Tuning an antibody Fv against a RidA family protein

The target was a member of the RidA protein family. Its site centered on helical residues from K52 to Q64 and from T91 to F95, bordered by loops carrying H5, D37 and R69 and a strand carrying E2.

Target sequence: MEFIHTNHSKFSSGHYCPAIIHDGIAYISGQLPINYDLKEKFPKGSLKDQVKQALSNLEAVLIQCGSSRKSVLKTTVYVSDIDGWEEVNQTYAEFFGEHKPARTIVPTAGLHFNSLIEIDAVAAVESEENKG

Starting antibody Fv: VH: DVQLQESGPSLVKPSQTLSLTCSVTGDSITDDLWSWIRKFPGNRLEYMGYVSFFGVEYYNPSLKSRISITRDTSKNQYYLDLNSVTTEDTATYYCANARLQYWGQGTLVTVSA VL: DIVLTQSPATLSVTPGNSVSLSCRASQSVHKYLHWYQQKSHESPRLLIKAASRPESGIPSRFSGSGSGTDFTLSINSVETEDFGMYFCQQSYILPSTFGGGTKLEIK

Computed backbone of the complex, before any changes:
């Protein structure tokens, strides 16, 4: 069992790890649409901007796990307003391209920091051995 | 398998913009994150920044008002622009992937009058 | 910025002997510390990733150890092709930073 550390964990005191790798599978915590590398404290911009940021945060964690967009097995997409789903889906589909992970969409009453989206993932580790 | 090649001018005058191109073969630039690094005379290496799949940028704070990293996925290229250069920007410039596994050969850029 | 301090600056060794190169971080970088070799007129070559994991194709005489702030690159039975510069790099906090390097040269 390997615990993955990211720069993002310095901005949270929560009881969670950015990702855990076990038996060649990465279990990735929910990604909020906050640009931690610029030390931003809150989401910025439109729904589309927030989807792009959340997916960019997911991409960074995937790389830290030795994975990629093409090795994502499952996503859970939390949306604060289900009526915005078509816009979310357009950007989501652009990110994954021809790869289509298993997916669950969850409408919520609200997300931390008034985020419009949060996304988690389960992904395969891409080394020659699926154990890191 | 993956190959990176820097191209651009070897000489730039002070106050002008240094512009470099990284050409990537053997992989699509949409399948990784791509960075610029430079090495000064005296062997000091500096990480300059990256651009993500959706164009989310990170720039080293030492450069943030002068630097731009952009991409063109149709050409499988990404670019460095560094504005208002001085002689202190003389360095060998490298492009590299996110984990710095794959590096270009490097291109020496000299900034002088 | 996280400062990486490498020591020694220069290390002279007779081929066949073993050496250790040190990298010390100004704050914890966990295991996100990497080692590179750079020979004259070449690009940096990744040797060891995540403190102790060899990159594919790296000779077994290279090994890495440490976590947190203190890291070591070990070269057992140095060969003539090993002479050159060695850099450590942290990827934990942006901007990523590099050590000043250790020059490994023939004694």
């Amino acid at each position: 069992m390997e615990f993955i550390h990211t720069n993002h964990s310095k901005f949270s005191s929560g009881h969670y790890c950015p990702a855990i790798i076990h038996d060649g599978i990465a279990y990735i915590s929910g990604q909020l649409p906050i640009n931690y590398d610029l030390k931003e404290k809150f989401p910025k911009g439109s729904l589309k901007d927030q989807v792009k940021q959340a997916l960019s945060n997911l991409e960074a964690v995937l790389i830290q796990c030795g994975s990629s967009r093409k090795s994502v097995l499952k996503t859970t997409v939390y949306v604060s307003d289900i009526d915005g789903w078509e816009e979310v889906n357009q950007t989501y589909a652009e990110f994954f391209g021809e790869h289509k992970p298993a997916r669950t969409i969850v409408p919520t009453a609200g997300l931390h920091f008034n985020s419009l989206i949060e996304i988690d993932a389960v992904a395969a580790v891409e080394s020659e051995e699926n154990k890191g | 398998d993956v190959q990176l090649q820097e191209s651009g001018p070897s000489l730039v005058k002070p106050s002008q913009t240094l512009s470099l191109t990284c050409s990537v073969t053997g992989d699509s630039i949409t399948d990784d994150l791509w960075s610029w690094i430079r090495k000064f005379p005296g062997n000091r290496l500096e990480y300059m920044g990256y651009v993500s799949f959706f164009g989310v940028e990170y720039y080293n704070p030492s450069l943030k008002s002068r630097i731009s990293i952009t991409r063109d996925t149709s050409k499988n290229q990404y670019y460095l622009d560094l504005n208002s250069v001085t002689t202190e920007d003389t360095a060998t410039y490298y492009c590299a992937n996110a984990r710095l596994q794959y590096w270009g050969q490097g291109t020496l850029v000299t900034v002088s009058a | 910025d996280i400062v990486l301090t490498q020591s020694p600056a220069t290390l002279s060794v007779t081929p066949g002997n073993s050496v250790s190169l040190s990298c010390r971080a100004s704050q914890s970088v966990h295991k996100y510390l990497h080692w590179y070799q750079q020979k004259s007129h070449e690009s940096p070559r990744l040797l060891i990733k995540a403190a102790s994991r060899p990159e594919s194709g790296i000779p077994s005489r290279f090994s890495g150890s440490g976590s947190g702030t203190d890291f070591t690159l070990s070269i057992n039975s140095v060969e003539t092709e090993d002479f050159g510069m060695y850099f450590c790099q942290q990827s934990y906090i942006l901007p990523s930073t590099f050590g000043g390097g250790t020059k490994l040269e023939i004694k």

Residues marked VH or VL belong to the antibody, numbered sequentially along each chain, and unmarked residues belong to the target. Every structure and every effect on binding described here came from computation, not experiment.

In the starting model, VH F53 and VH F54 of CDR-H2 lay against E94 and F95, while CDR-H1 reached R69 and CDR-H3 met I63. The VL loops gathered around H5. Each step was built on, and compared with, the best design so far.

The first step, VH T30A+L33F+Y58D, was predicted to be strongly deleterious. VH T30 had made a backbone hydrogen bond with R69, VH L33 had rested against E59 and I63, and VH Y58 had grazed D37. The variant could not be placed reliably. Crowding by phenylalanine or repulsion between aspartates may have contributed.

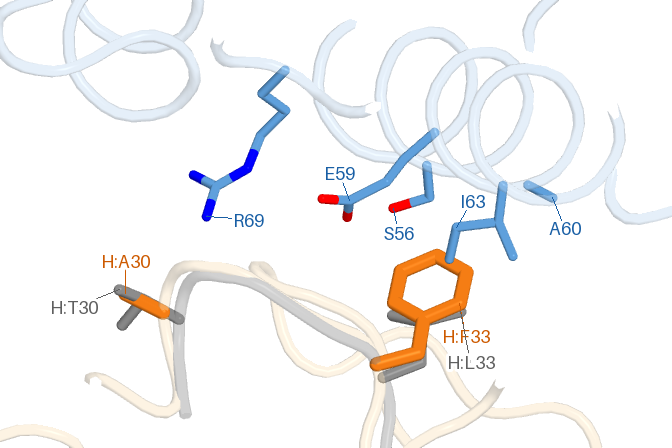
VH L33F and T30A near E59, I63 and R69, with old side chains gray, new ones orange and target residues blue. The close-ups each come from a single predicted structure, whose polar contacts are dashed; the text goes by what most predictions agree on, which may be fewer bonds.

VH D32L+F53W+Y58W was predicted to be neutral and was not kept. VH position 32 made no lasting contact either way. Where VH F53 had touched R69, E94 and F95, tryptophan retained only E94, and contacts with I63 also faded. VH W58 leaned more firmly on D37, perhaps offsetting those losses.

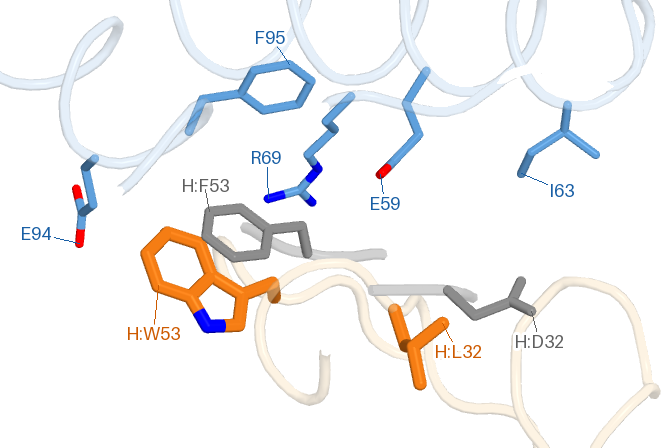
VH F53W and D32L near R69, E94 and F95.

Next, VH Y50S+S52A+F53I was predicted to be strongly deleterious. VH Y50 had only brushed D37, and VH S52 had brushed S56 and E59, so the most substantial contacts at stake belonged to VH F53. No dependable model emerged, but a branched isoleucine may poorly replace a flat ring.

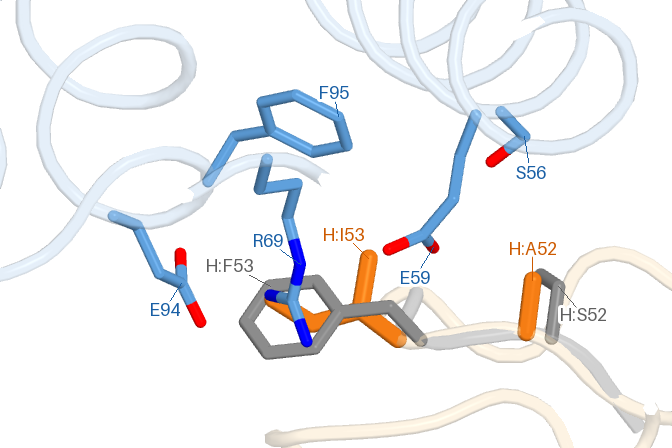
VH F53I and S52A near S56, E59, R69, E94 and F95.

VH L33S+VL H30G was predicted to be deleterious. It removed the leucine beside E59 and I63 and the CDR-L1 ring against H5. The resulting placement was uncertain, though both substitutions left less side chain to bury against the target.

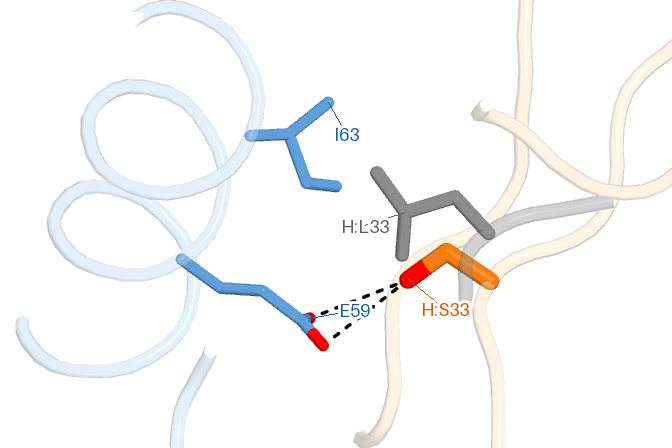
VH L33S beside E59 and I63.

For VH S52E+R99N, the predicted effect was strongly deleterious, with no trustworthy binding geometry. Glutamate put a negative charge where serine had sat near E59, and asparagine shortened the CDR-H3 side chain that had lain along I63. Either could have been costly.

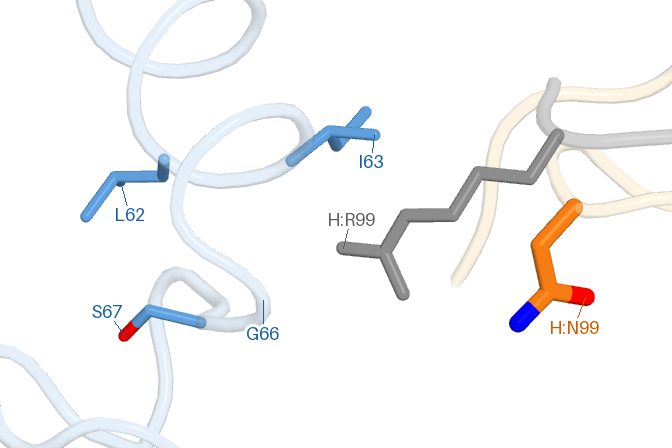
VH R99N near I63, G66 and S67.

VH Y50F+F53L was predicted to be deleterious. One substitution removed a hydroxyl near D37, and the other removed the ring against R69, E94 and F95. The new contacts could not be established, but preserving hydrophobic character was apparently not enough for this pair.

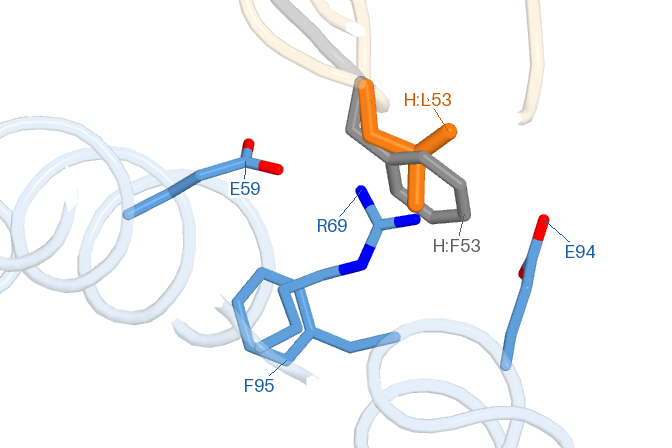
VH F53L near R69, E94 and F95.

The pair VH F53Y+VL Y32R was predicted to be deleterious too. VL Y32 had touched H5 and Q64 and hydrogen-bonded to the H5 backbone. Arginine brought a flexible charge there, while VH Y53 added a hydroxyl to the ring beside F95. Without a reliable model, their effects could not be told apart.

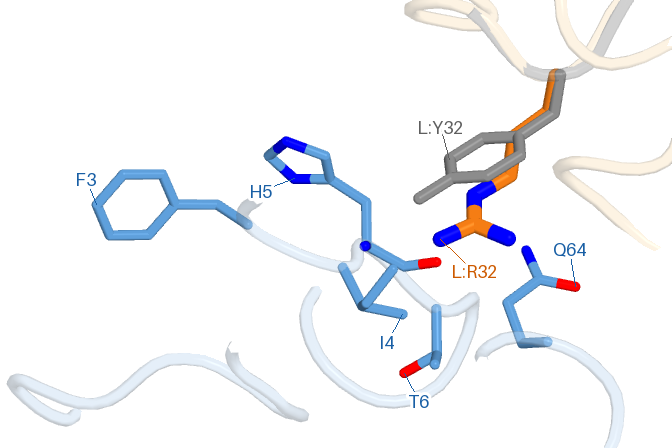
VL Y32R, overlaid on the earlier design's pose, near H5 and Q64.

VH A98S+VL H30Y was predicted to be beneficial and became the best design so far. Tyrosine kept the histidine's contact with H5, offering a larger ring. Serine touched I63 more lightly than alanine had, but neighboring VH R99 gained a hydrogen bond to the S67 backbone. A small shift in CDR-H3 may have helped, though neither substitution was tested alone.

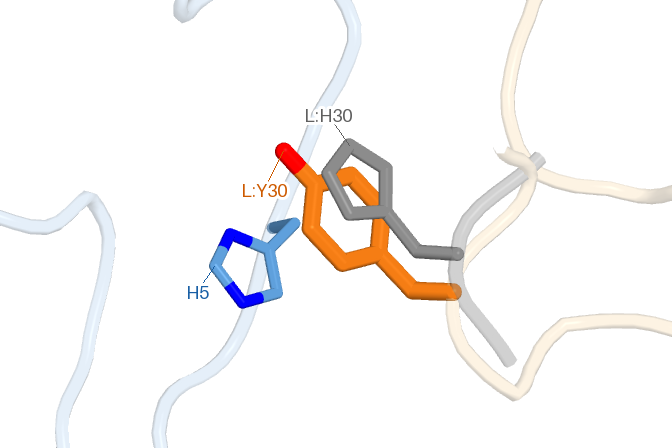
VL H30Y beside H5.

With those in place, VH L33P+VL L94H was predicted to be beneficial and was also carried forward. VH L33 had by then been touching only I63, whereas proline reached E59 too. VL H94 in CDR-L3 kept the leucine's contact with D37, a more natural neighbor for a polar ring. VH Y50 lost a hydrogen bond to D37, but new ones joined VH S52 to S56 and VH F53, through a backbone contact, to E59. Proline's rigidity may have helped seat the adjacent CDR-H2.

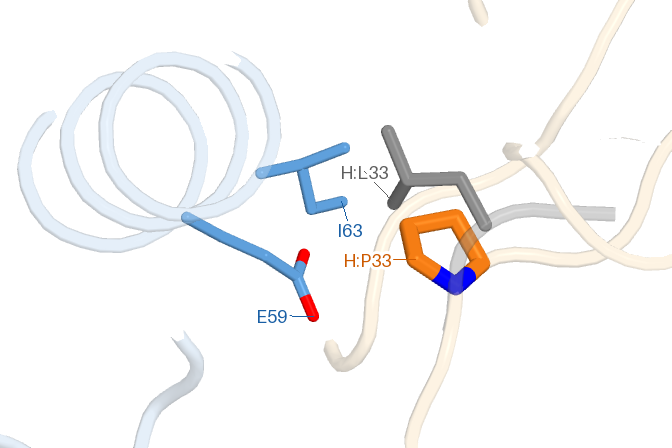
VH L33P beside E59 and I63.

VH E57L+VL Y30N+R53Q was predicted to be deleterious. VH position 57 merely traded a faint contact with N35 for one with D37. VL N30 no longer held H5, and uncharged VL Q53 gave up the CDR-L2 salt bridge with E128. New contacts at I63 and N7 apparently did not compensate.

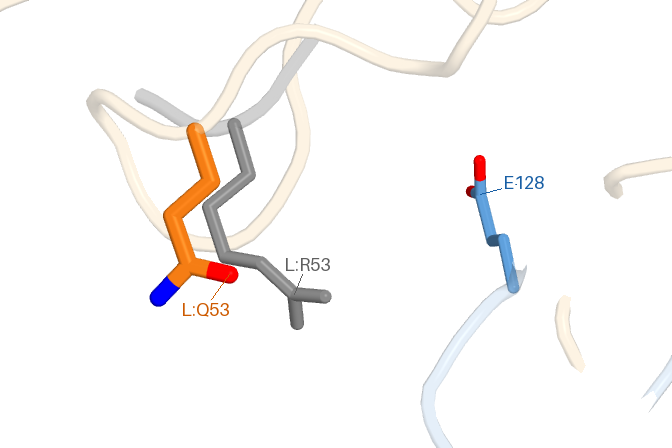
VL R53Q near E128.

The double substitution VH F53Y+F54Y was predicted to be deleterious. VH Y53 kept its contacts and added a hydrogen bond to the E94 backbone. VH Y54 hydrogen-bonded to E94 and the backbones of T91 and F95, but lost the phenylalanine's contact with L55. The distant E128 salt bridge also disappeared. Burying hydroxyls means stripping away water, which may have cost more than the new bonds returned.

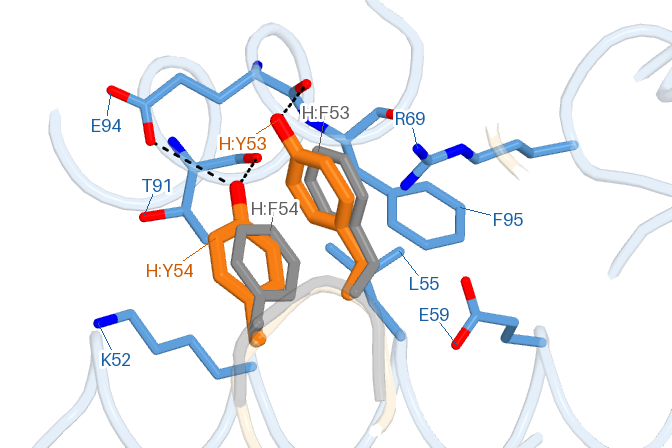
VH F54Y and F53Y among K52, L55, R69, T91, E94 and F95.

VH S28P+Y58Q was likewise predicted to be deleterious. VH position 28 stayed clear of the target, while glutamine only skimmed D37 and A60 where tyrosine had pressed against D37. VH K64 drew near the like-charged K39, and VL lost contacts with H5, Q64 and E128, suggesting that the whole Fv had shifted.

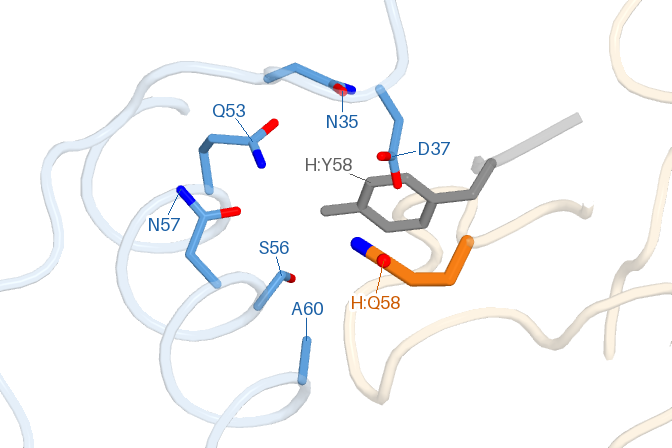
VH Y58Q near D37 and A60.

A strongly deleterious effect was predicted for VH S28Y+Y50Q+F54Q, which yielded no reliable complex. VH S28 and VH Y50 had made little or no contact, but VH F54 had nestled among K52, L55, T91, E94 and F95. Putting a polar amide into that largely nonpolar niche was the likeliest cause.

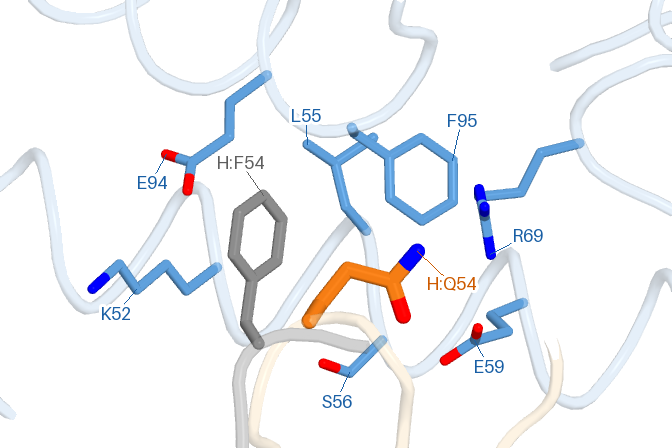
VH F54Q, overlaid on the earlier design's pose, near K52, L55, E94 and F95.

VH F53D+R99Y+VL Y32N was also predicted to be strongly deleterious, and its orientation was unresolved. Aspartate replaced a ring with a negative charge near E59 and E94, plausibly repelling both. The other substitutions removed the arginine bonded to the S67 backbone, though it had also been near the like-charged K131, and the tyrosine touching H5 and Q64.

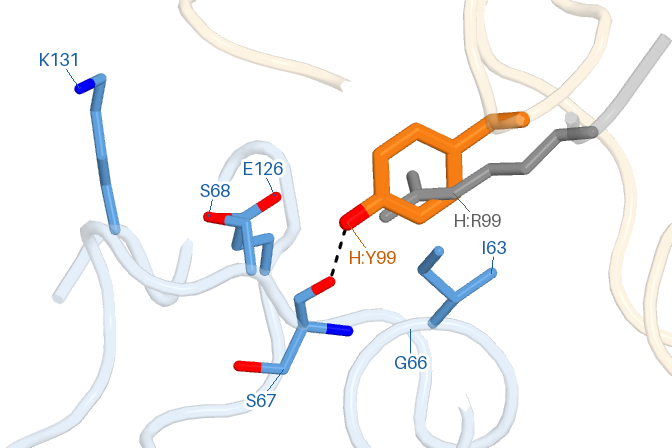
VH R99Y near I63, S67, E126 and K131.

VH D31S+VL Y32N was predicted to be neutral and was set aside. Serine gave up the aspartate's salt bridge and backbone hydrogen bond with R69. Asparagine kept the bond to the H5 backbone but lost Q64, and the E128 salt bridge vanished. These contacts seemed dispensable, which pointed toward the VH substitutions as the problem in the previous step.

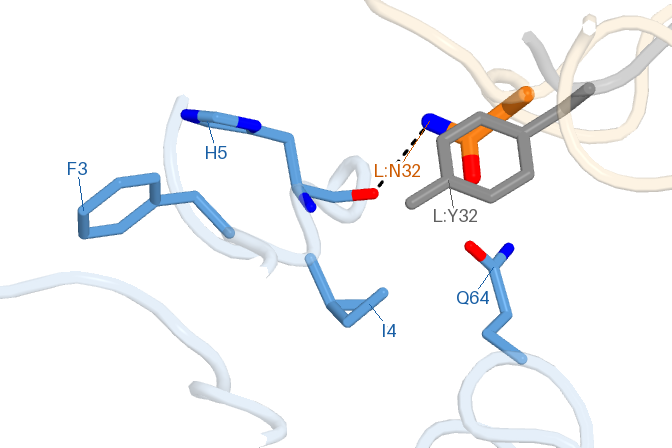
VL Y32N near H5 and Q64.

The combination VH F53V+F54Y was predicted to be strongly deleterious. Valine touched E59 and F95 but lost R69, E94 and the hydrogen bond to E59. VH Y54 again bonded to the T91 and F95 backbones. CDR-H2 gained contacts elsewhere, while VL loosened around H5 and Q64. This variant differed from VH F53Y+F54Y only at VH position 53, so its larger penalty argued for a ring there.

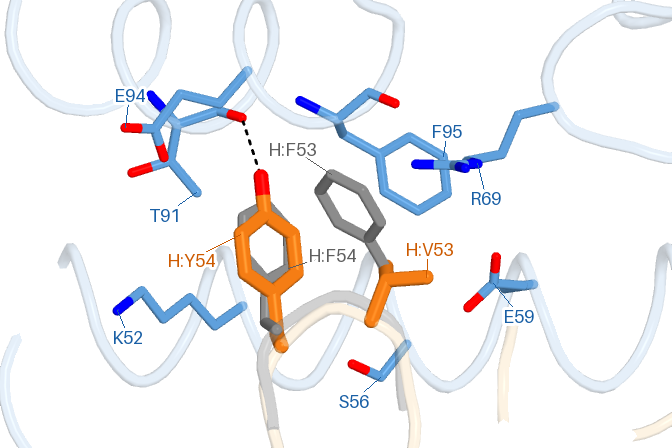
VH F54Y and F53V near K52, E59, R69, T91, E94 and F95.

VH D31N+VL Y32S+R53K was predicted to be beneficial and was adopted. VH N31 only grazed R69, losing the salt bridge and hydrogen bond, and VL S32 barely reached H5 and Q64. VL K53 paired with E2 where arginine had paired with E128, and VL K49 also let go of E128. Meanwhile VH S98 settled against I63 and VL I93 against N7. The Fv may have seated better, but these contacts do not clearly explain the gain.

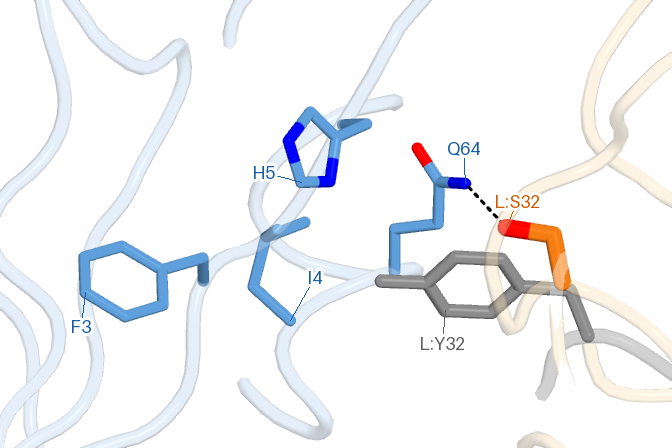
VL Y32S near H5 and Q64.

That design was the best overall, carrying VH D31N+L33P+A98S and VL H30Y+Y32S+R53K+L94H. Its predicted binding was far better than that of the start, with moderate confidence in the modelled interface.

Final antibody Fv: VH: DVQLQESGPSLVKPSQTLSLTCSVTGDSITNDPWSWIRKFPGNRLEYMGYVSFFGVEYYNPSLKSRISITRDTSKNQYYLDLNSVTTEDTATYYCANSRLQYWGQGTLVTVSA VL: DIVLTQSPATLSVTPGNSVSLSCRASQSVYKSLHWYQQKSHESPRLLIKAASKPESGIPSRFSGSGSGTDFTLSINSVETEDFGMYFCQQSYIHPSTFGGGTKLEIK

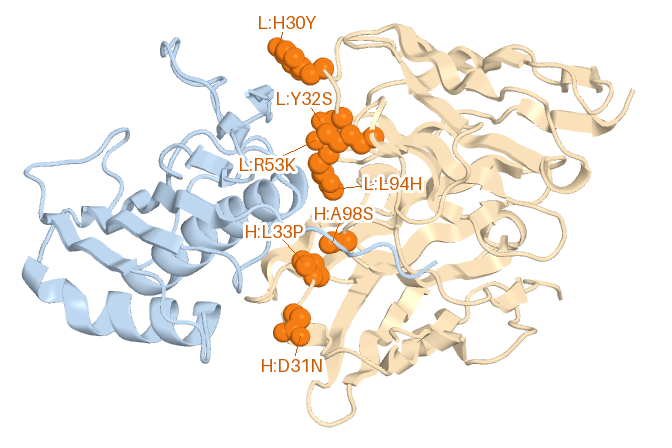
The final complex, with the target pale blue, the antibody pale orange and side chains differing from the start as orange spheres.

So what did this target want? The predictions favored phenylalanines at VH 53 and VH 54, the first against R69, E94 and F95 and the second reaching L55. Around them, they favored compact VH P33 against E59 and I63, small VH S52 bonding to S56, and an aromatic VH 58 over D37. In CDR-H3, VH S98 and VH R99 covered I63, with the arginine also reaching S67 and E126. On the VL side, they favored rings at VL 30 against H5 and VL 94 against D37, and a positive charge at VL 53. The salt bridge from VH 31 and the ring at VL 32 appeared optional.

The predictions disfavored designs with nonaromatic residues at VH 53, polar groups at VH 54, or new negative charges near D37, E59 and E94. Because substitutions came in groups, these preferences remain inferences, but preserving the aromatic core generally fared better than adding hydrogen bonds to it.